Designing an antibody Fv against a putative transposase from Leptospira

An arginine sat at the heart of this site: a long, positively charged side chain on a target helix, within reach of several binder loops at once. The target was a putative transposase from Leptospira, and the sequence shown may be one domain of it. The binder was an antibody Fv, a VH paired with a VL.

Target sequence: MNKKGKYSPEFKEQAVKRTLSGSFTIKEVAGSLGISYFVLRQWRGKYLKKSEDQLPLTDKQLKESEELKKLRKENLKLKEEVTILKKFAAMLSREQNPD
Starting Fv, VH then VL: VH: QVQLQESGPGLVKPSETLSLTCTVSGGSIKNPFDYWGWIRQPPGKGLEWIGSIHDDGFEDYNPSLKSRVTISVDTSKNQFSLKMNSMTAADTAVYYCAREINYDDGEYYRGRQLYVVYWGQGTLVTVSS VL: QSALTQPPSVSGAPGQRVAISCTGSSANIGAGNYVHWYQQLPRTAPKLLIYGNSKRASGVPDRFSGSQSGTSASLVITGLQPEDEADYFCQSVDDSLGATVFGTGTKVTVL

Here is the predicted structure of the unmutated complex.
């Protein structure tokens, strides 16, 4: 049982972004990090709610087919995923090799 | 407000498969904080949790029923479903669909603490020849 | 052999206090797993009453209160009203079974 505040906001965000990659399930990411599935899923829910509220979607006014809207959303998600994986690797490297 | 409505046959023959559907309205089945469950109550008796699911890959089943139960999600219809094989008279019950969430005490990470925030009306399923 | 045991029935006159026990074990309530309570009015679906041991659901009067100690929990109804006549179920998580578990249920009768 882990007290809240044990994990940095950056660690939480990077863990969540790995679950959004399409390469790993929530359960796989939680297992690899030694955290509860339910904890990671809660972090993921908070991130998705926050991301919907904060991301600029300036091109959404365009009339697009339902299929094009889905593809644009997926492309944005994939770009974020690449960024997350780079930061996640850096966070794991720092946690294993503290300066 | 999220609402839940069960649908399916009220009568099932012994050894056949029960198939029930729960329609979610007033909110999205993909809501990341929710879990979608099935619970049953034999007439005049207590409650038994059957299982819970989410479209994100979460599945959790009552071990006593797991071998004959499948819960599935259809996000395009905002519905989730229960299939229960090899029905017997002992399976006669009111079947409820449920909206569940994981309790958060604000202080510690405690893992699985699911509870039901909203129940469907229930549908009676009778298993009879 | 239910994981959570409740008395089958309790009764009281209007205005009185009744208490419903929910007795568990070290595998559920005693493991620190939270207790929730549901009210089931006659011929209706259950409704969330208390969650997280002691928190009232929206719209639930403050005459309903919950508590937890050791391996057991309690639901107390003060100022008992005729509309409180219902079945009450506790619920928790059992770590040994790996399952959501409900109490055996208690019928509250208002005399």
């Amino acid at each position: 049982m882990n007290k809240k505040g044990k994990y940095s906001p950056e660690f939480k965000e990077q863990a969540v972004k790995r679950t959004l990659s399409g390469s790993f399930t929530i359960k796989e990411v939680a297992g690899s990090l030694g955290i509860s599935y339910f904890v990671l899923r809660q972090w993921r829910g908070k991130y998705l709610k926050k991301s919907e509220d904060q991301l600029p979607l300036t091109d959404k006014q365009l009339k697009e087919s339902e299929e094009l809207k889905k593809l644009r959303k997926e492309n944005l998600k994939l770009k974020e995923e690449v960024t997350i994986l780079k930061k996640f690797a850096a966070m794991l490297s720092r946690e294993q090799n503290p300066d | 407000q999220v609402q839940l409505q069960e649908s399916g046959p009220g009568l099932v023959k012994p050894s056949e498969t029960l198939s029930l559907t729960c329609t979610v309205s007033g909110g999205s089945i993909k809501n990341p904080f929710d879990y979608w469950g099935w619970i049953r109550q034999p007439p005049g008796k207590g409650l038994e949790w059957i299982g819970s699911i989410h479209d994100d890959g979460f599945e959790d089943y009552n071990p006593s029923l797991k071998s004959r139960v499948t819960i599935s999600v259809d996000t395009s219809k905002n519905q989730f479903s229960l299939k229960m094989n090899s029905m017997t008279a002992a399976d006669t019950a009111v079947y409820y669909c449920a909206r569940e969430i994981n309790y958060d005490d604000g202080e510690y990470y405690r893992g699985r603490q699911l509870y039901v925030v909203y129940w469907g009306q229930g549908t009676l399923v009778t298993v009879s020849s | 052999q239910s994981a959570l045991t409740q008395p089958p029935s309790v009764s009281g006159a209007p205005g009185q206090r009744v208490a419903i026990s929910c007795t568990g074990s070290s595998a559920n309530i005693g493991a620190g797993n939270y207790v929730h309570w549901y009210q089931q009015l006659p011929r209706t679906a259950p409704k969330l009453l208390i969650y997280g041991n002691s928190k009232r659901a929206s719209g639930v009067p403050d005459r309903f209160s919950g508590s937890q100690s050791g391996t057991s929990a309690s639901l107390v109804i003060t100022g008992l009203q005729p509309e409180d006549e219902a079945d009450y179920f506790c619920q928790s998580v059992d770590d040994s079974l790996g399952a959501t578990v409900f109490g055996t249920g208690t019928k509250v009768t208002v005399l």

Residues are numbered sequentially along each chain shown, not by an antibody scheme. Everything reported here about structure and binding was computed; none of it was measured.

The arginine was target Arg41. In the starting model, VH Asp56 formed a salt bridge with it, VH His54 and Tyr35 hydrogen-bonded to it, and the backbones of VH Pro32 and Asp34 did too. Nearby, target Phe38 offered a greasy, aromatic surface, while Gly45 and Lys46 lay further along the chain. The target's N-terminal stretch, with Asn2, Lys3 and Lys4, met the long CDR-H3 of VH.

Each trial made one substitution in the current best design, called the baseline. A favored substitution was carried forward; any other was dropped. Try to guess each outcome once the substitution is named.

Trial 1. The substitution was VH Pro32Gly, in CDR-H1. Pro32 hydrogen-bonded to target Arg41 through its backbone and rested against Gly45. The change was strongly disfavored by the calculation, and the baseline stayed as it was. The variant had no reliable modelled placement, so no new contacts could be read. Glycine has no side chain to cover Gly45, which may be part of the reason.

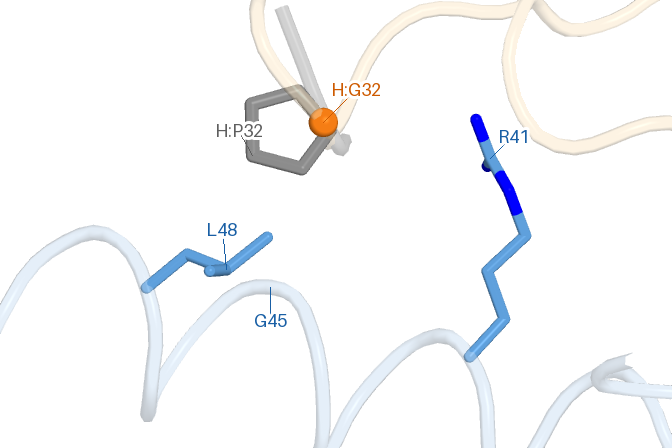
VH Pro32Gly near target Arg41, Gly45 and Leu48, with the old side chain gray, the new one orange and target residues blue; the variant is laid onto the earlier design's pose. Here and below, any dashes link polar atoms that lie close in one sampled model; only those that persist from model to model count as bonds in the text.

Trial 2. Next came VH Leu114Phe, late in CDR-H3, where Leu114 packed against target Phe38. This too was predicted to impair binding by a large margin, and the leucine was kept. Again the model gave no dependable pose. Phenylalanine is also greasy but bulkier, so size is the likelier problem, though no contacts were available to confirm it.

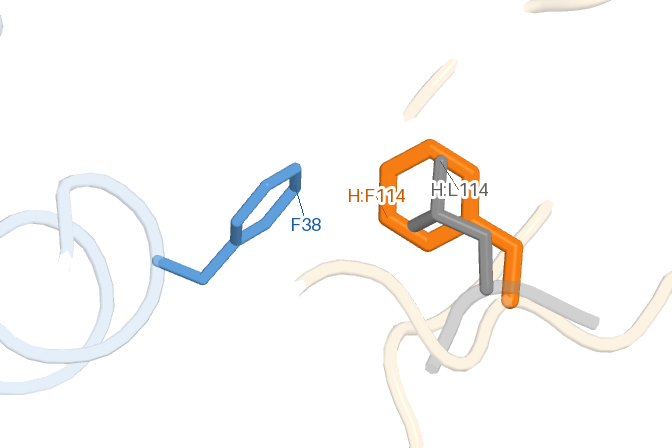
VH Leu114Phe near target Phe38, with the variant laid onto the earlier design's pose.

Trial 3. The substitution was VH Tyr109Pro, in CDR-H3. Tyr109 was the busiest residue of that loop: its backbone paired with the backbone of target Asn2, its side chain hydrogen-bonded to Lys12 and Trp43, and it packed on Asn2, Lys4, Tyr7, Val39 and Trp43. The calculation saw essentially no difference, and the baseline was unchanged. Pro109 kept only packing on Val39, and VH Asp104 and Glu107 lost their contacts with Lys4. Why so many losses cost so little, the contacts do not explain.

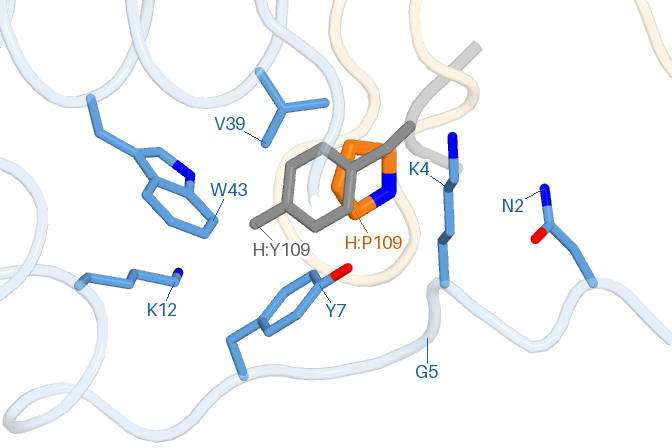
VH Tyr109Pro near target Asn2, Lys4, Gly5, Tyr7, Lys12, Val39 and Trp43.

Trial 4. The same tyrosine, with the same contacts, was changed by VH Tyr109Phe, which removes only the hydroxyl group. It was plainly disfavored by the calculation and was not kept. The pose was unreliable. Losing the hydroxyl's polarity might seem a ready answer, but proline lacks that group as well and came out level, so the cause remained open.

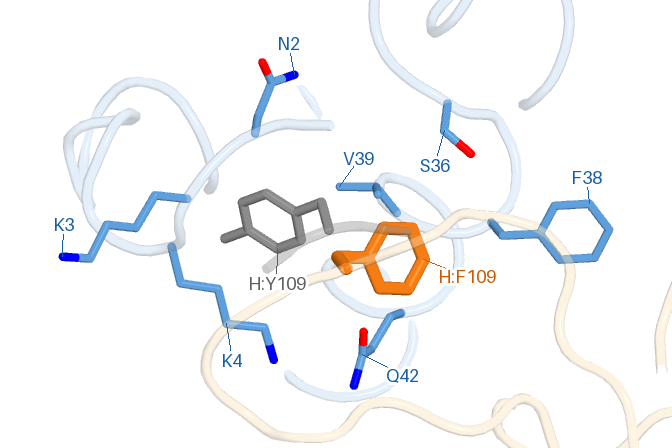
VH Tyr109Phe near target Asn2, Lys3, Lys4, Ser36, Phe38, Val39 and Gln42, with the variant laid onto the earlier design's pose.

Trial 5. In CDR-H2, the substitution was VH Asp56Leu. Asp56 formed a salt bridge with target Arg41, hydrogen-bonded to Tyr37, and packed on Ile26 and Arg41. Binding was predicted to be much impaired, and Asp56 stayed. No trustworthy pose emerged. The likely reason is charge: leucine cannot answer the positive charge of Arg41.

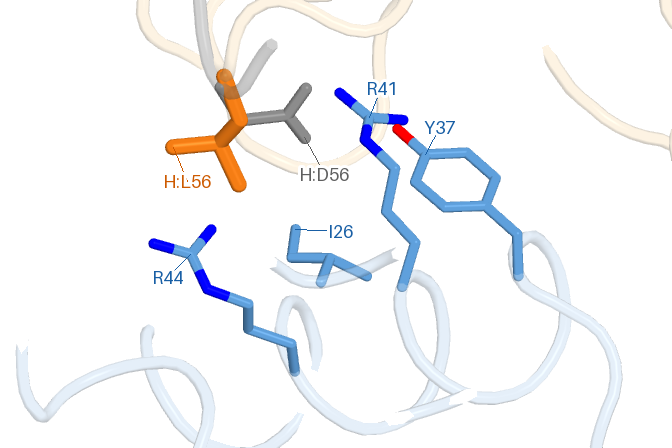
VH Asp56Leu near target Ile26, Tyr37, Arg41 and Arg44, with the variant laid onto the earlier design's pose.

Trial 6. VH Gly111Trp put the largest natural side chain at a CDR-H3 position where glycine had only grazed target Ser36 and Phe38. The calculation strongly disfavored it, leaving the baseline intact. The variant could not be placed with confidence. The added bulk probably had no room, though this is an inference.

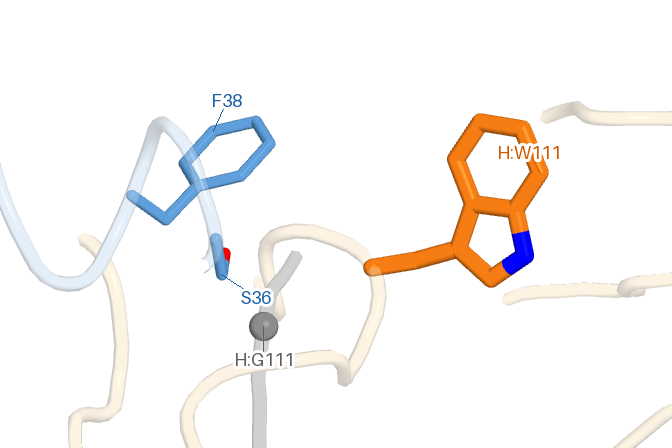
VH Gly111Trp near target Ser36 and Phe38, with the variant laid onto the earlier design's pose.

Trial 7. VH Asn102Ile, early in CDR-H3, replaced a polar side chain that packed on target Phe38. It was predicted to impair binding, and the asparagine was retained. The modelled pose was too uncertain to yield contacts. The loss of polarity may have mattered, but packing on Phe38 alone does not show how.

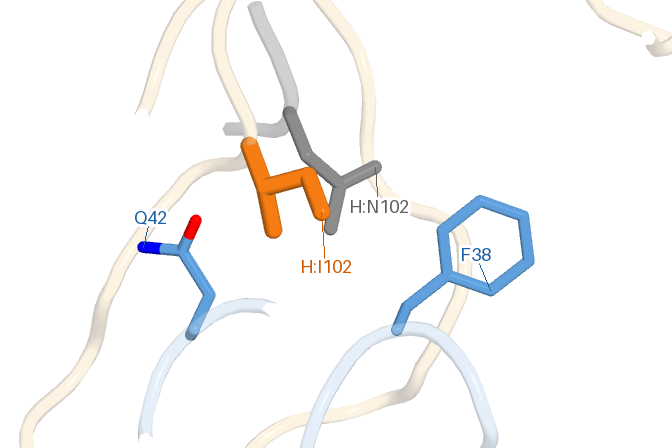
VH Asn102Ile near target Phe38 and Gln42.

Trial 8. The substitution was VH Tyr108Glu, in CDR-H3. Tyr108 packed on target Met1, Asn2 and Lys3. This one was predicted to improve binding, and Glu108 entered the baseline. It formed a salt bridge with Lys12, a sensible match for an acid on a lysine-rich target. The whole pose also shifted: VH Phe33 gained packing on Gln42, while Asp104, Glu107 and Tyr109 lost contacts with the N-terminal stretch. The new charge pair may therefore be only part of the story.

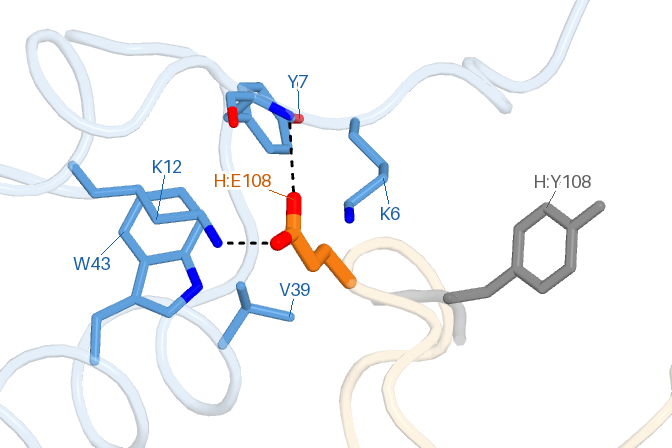
VH Tyr108Glu near target Lys6, Tyr7, Lys12, Val39 and Trp43, with the old binder laid onto the new pose.

Trial 9. With Glu108 in place, VH Asn102Leu returned to the asparagine that packed on target Phe38. The outcome was strongly disfavored by the calculation, and Asn102 remained. No dependable pose was found. As with isoleucine, a greasy side chain replaced a polar one, and loss of polarity is the simplest shared inference.

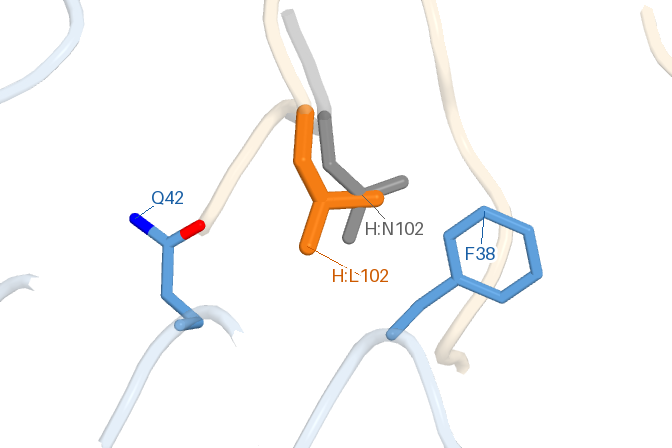
VH Asn102Leu near target Phe38 and Gln42, with the variant laid onto the earlier design's pose.

Trial 10. VH Pro32Tyr revisited CDR-H1, where Pro32 still hydrogen-bonded to target Arg41 through its backbone and packed on Gly45. The calculation favored it, and Tyr32 joined Glu108 in the baseline. The backbone bond and the Gly45 contact survived, while the larger side chain also packed on Leu48, Lys49 and Glu52 and hydrogen-bonded to Glu52. Greater reach along the helix, with a polar end, probably helped.

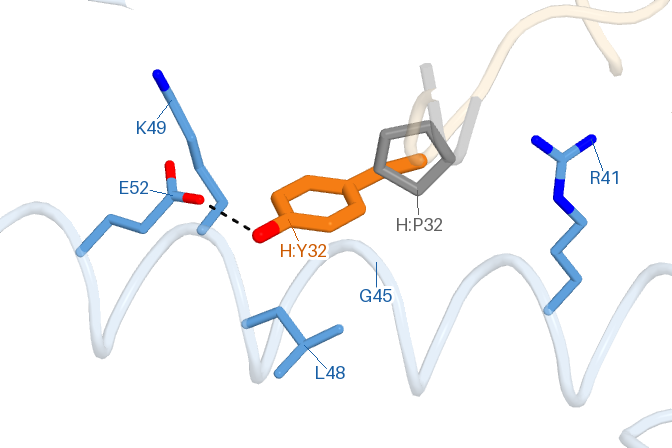
VH Pro32Tyr near target Arg41, Gly45, Leu48, Lys49 and Glu52, with the old binder laid onto the new pose.

Trial 11. VH Asp56Val again tested the CDR-H2 acid, which in this baseline hydrogen-bonded to and packed on target Tyr37. Binding was predicted to suffer badly, and Asp56 was kept. The variant's pose was not reliable. Valine, like leucine, has neither charge nor hydrogen-bonding ability in its side chain, which likely explains both results.

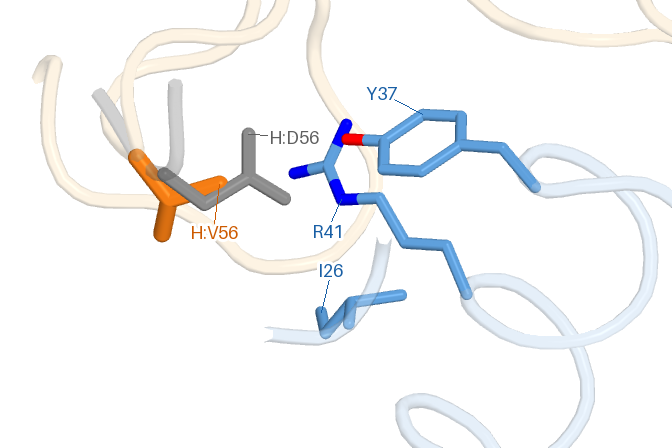
VH Asp56Val near target Ile26, Tyr37 and Arg41, with the variant laid onto the earlier design's pose.

Trial 12. The substitution was VH His54Asp, also in CDR-H2, where His54 hydrogen-bonded to and packed on target Arg41. It was predicted to improve binding and was carried forward with Glu108 and Tyr32. Asp54 formed a salt bridge with Arg41 and hydrogen-bonded to Tyr37, and neighboring VH Asp55 gained its own salt bridge with Arg41. In exchange, Tyr32 lost its backbone bond to Arg41, Tyr35 its packing on Tyr37, and Asp56 its bond to Tyr37. Stronger negative charge facing Arg41 is the likely gain.

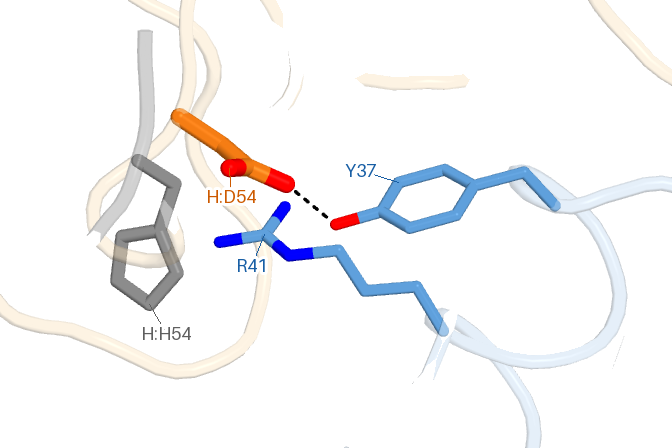
VH His54Asp near target Tyr37 and Arg41.

Trial 13. VH Asp60Glu lengthened an acid in CDR-H2 that only skimmed target Phe38. The calculation found the two about equal, so Asp60 stayed. Glu60 did pack on Phe38, and the pose shifted. With the charge unchanged, the extra length apparently brought little.

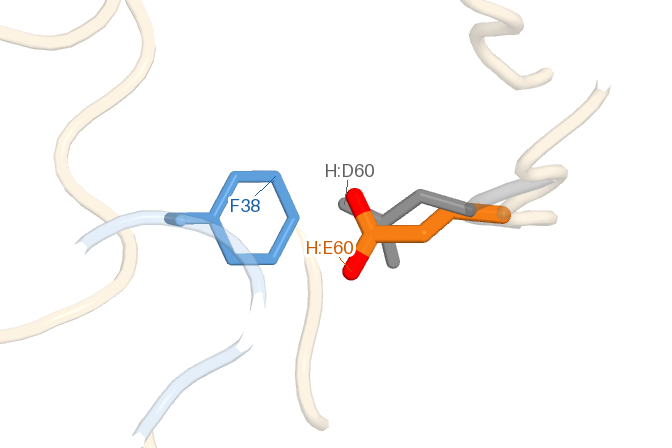
VH Asp60Glu near target Phe38.

Trial 14. VH Phe33Arg, in CDR-H1, replaced an aromatic ring that packed on target Gln42, Gly45 and Lys46. It was disfavored by the calculation, and Phe33 was retained. Arg33 kept none of that packing and made only a backbone hydrogen bond to Arg41. A positive side chain was probably a poor choice near Lys46 and Arg41.

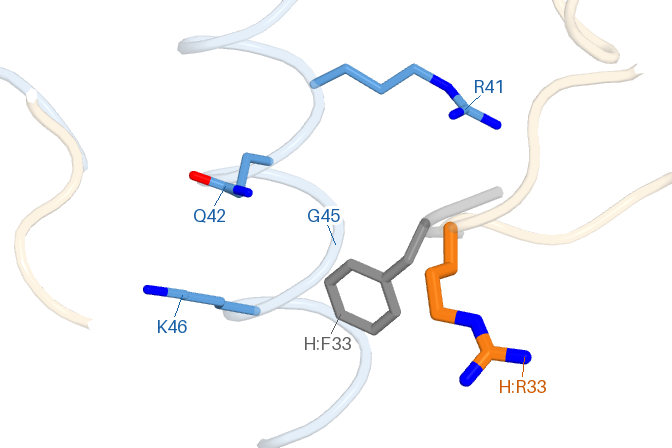
VH Phe33Arg near target Arg41, Gln42, Gly45 and Lys46.

Trial 15. The substitution was VL Ala31Leu, in CDR-L1, where the backbone of Ala31 hydrogen-bonded to target Asn2. Predicted binding hardly moved, and the alanine stayed. Leu31 lost that bond and made only slight contact with Met1, so the bond probably contributed little.

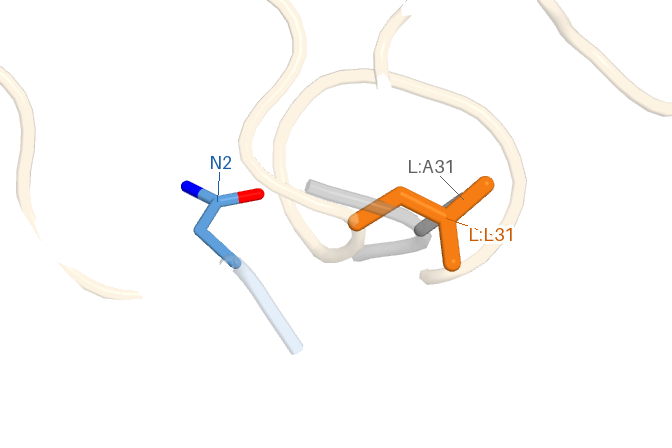
VL Ala31Leu near target Asn2.

The overall best was therefore the starting Fv with VH Tyr108Glu + Pro32Tyr + His54Asp, predicted to bind far better than the start.

Final Fv, VH then VL: VH: QVQLQESGPGLVKPSETLSLTCTVSGGSIKNYFDYWGWIRQPPGKGLEWIGSIDDDGFEDYNPSLKSRVTISVDTSKNQFSLKMNSMTAADTAVYYCAREINYDDGEEYRGRQLYVVYWGQGTLVTVSS VL: QSALTQPPSVSGAPGQRVAISCTGSSANIGAGNYVHWYQQLPRTAPKLLIYGNSKRASGVPDRFSGSQSGTSASLVITGLQPEDEADYFCQSVDDSLGATVFGTGTKVTVL

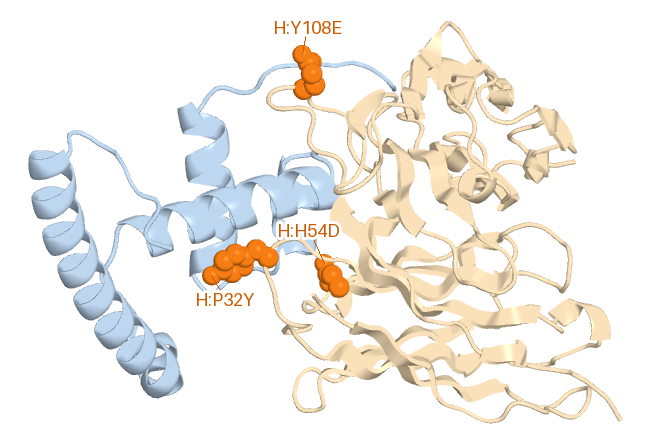
The whole final complex, with the target pale blue, the binder pale orange and the side chains that differ from the start as orange spheres.

What, then, did this target want from a binder? Above all, the predictions favored negative charge facing target Arg41: aspartate at VH 54, with Asp55 beside it, and an acid rather than leucine or valine at VH 56. In CDR-H1, they favored a large aromatic side chain with a polar end at VH 32, reaching Gly45 to Glu52, and an aromatic rather than arginine at VH 33. Around Phe38, they favored keeping Leu114, Gly111 and Asn102; added bulk at the first two, or a greasy side chain at the third, was best avoided. Glutamate was favored over tyrosine at VH 108, but its salt bridge with Lys12 was absent from the final contacts, so its exact role stayed uncertain. VH 109 gave no simple rule, while VH 60 and VL 31 tolerated the one change tried at each.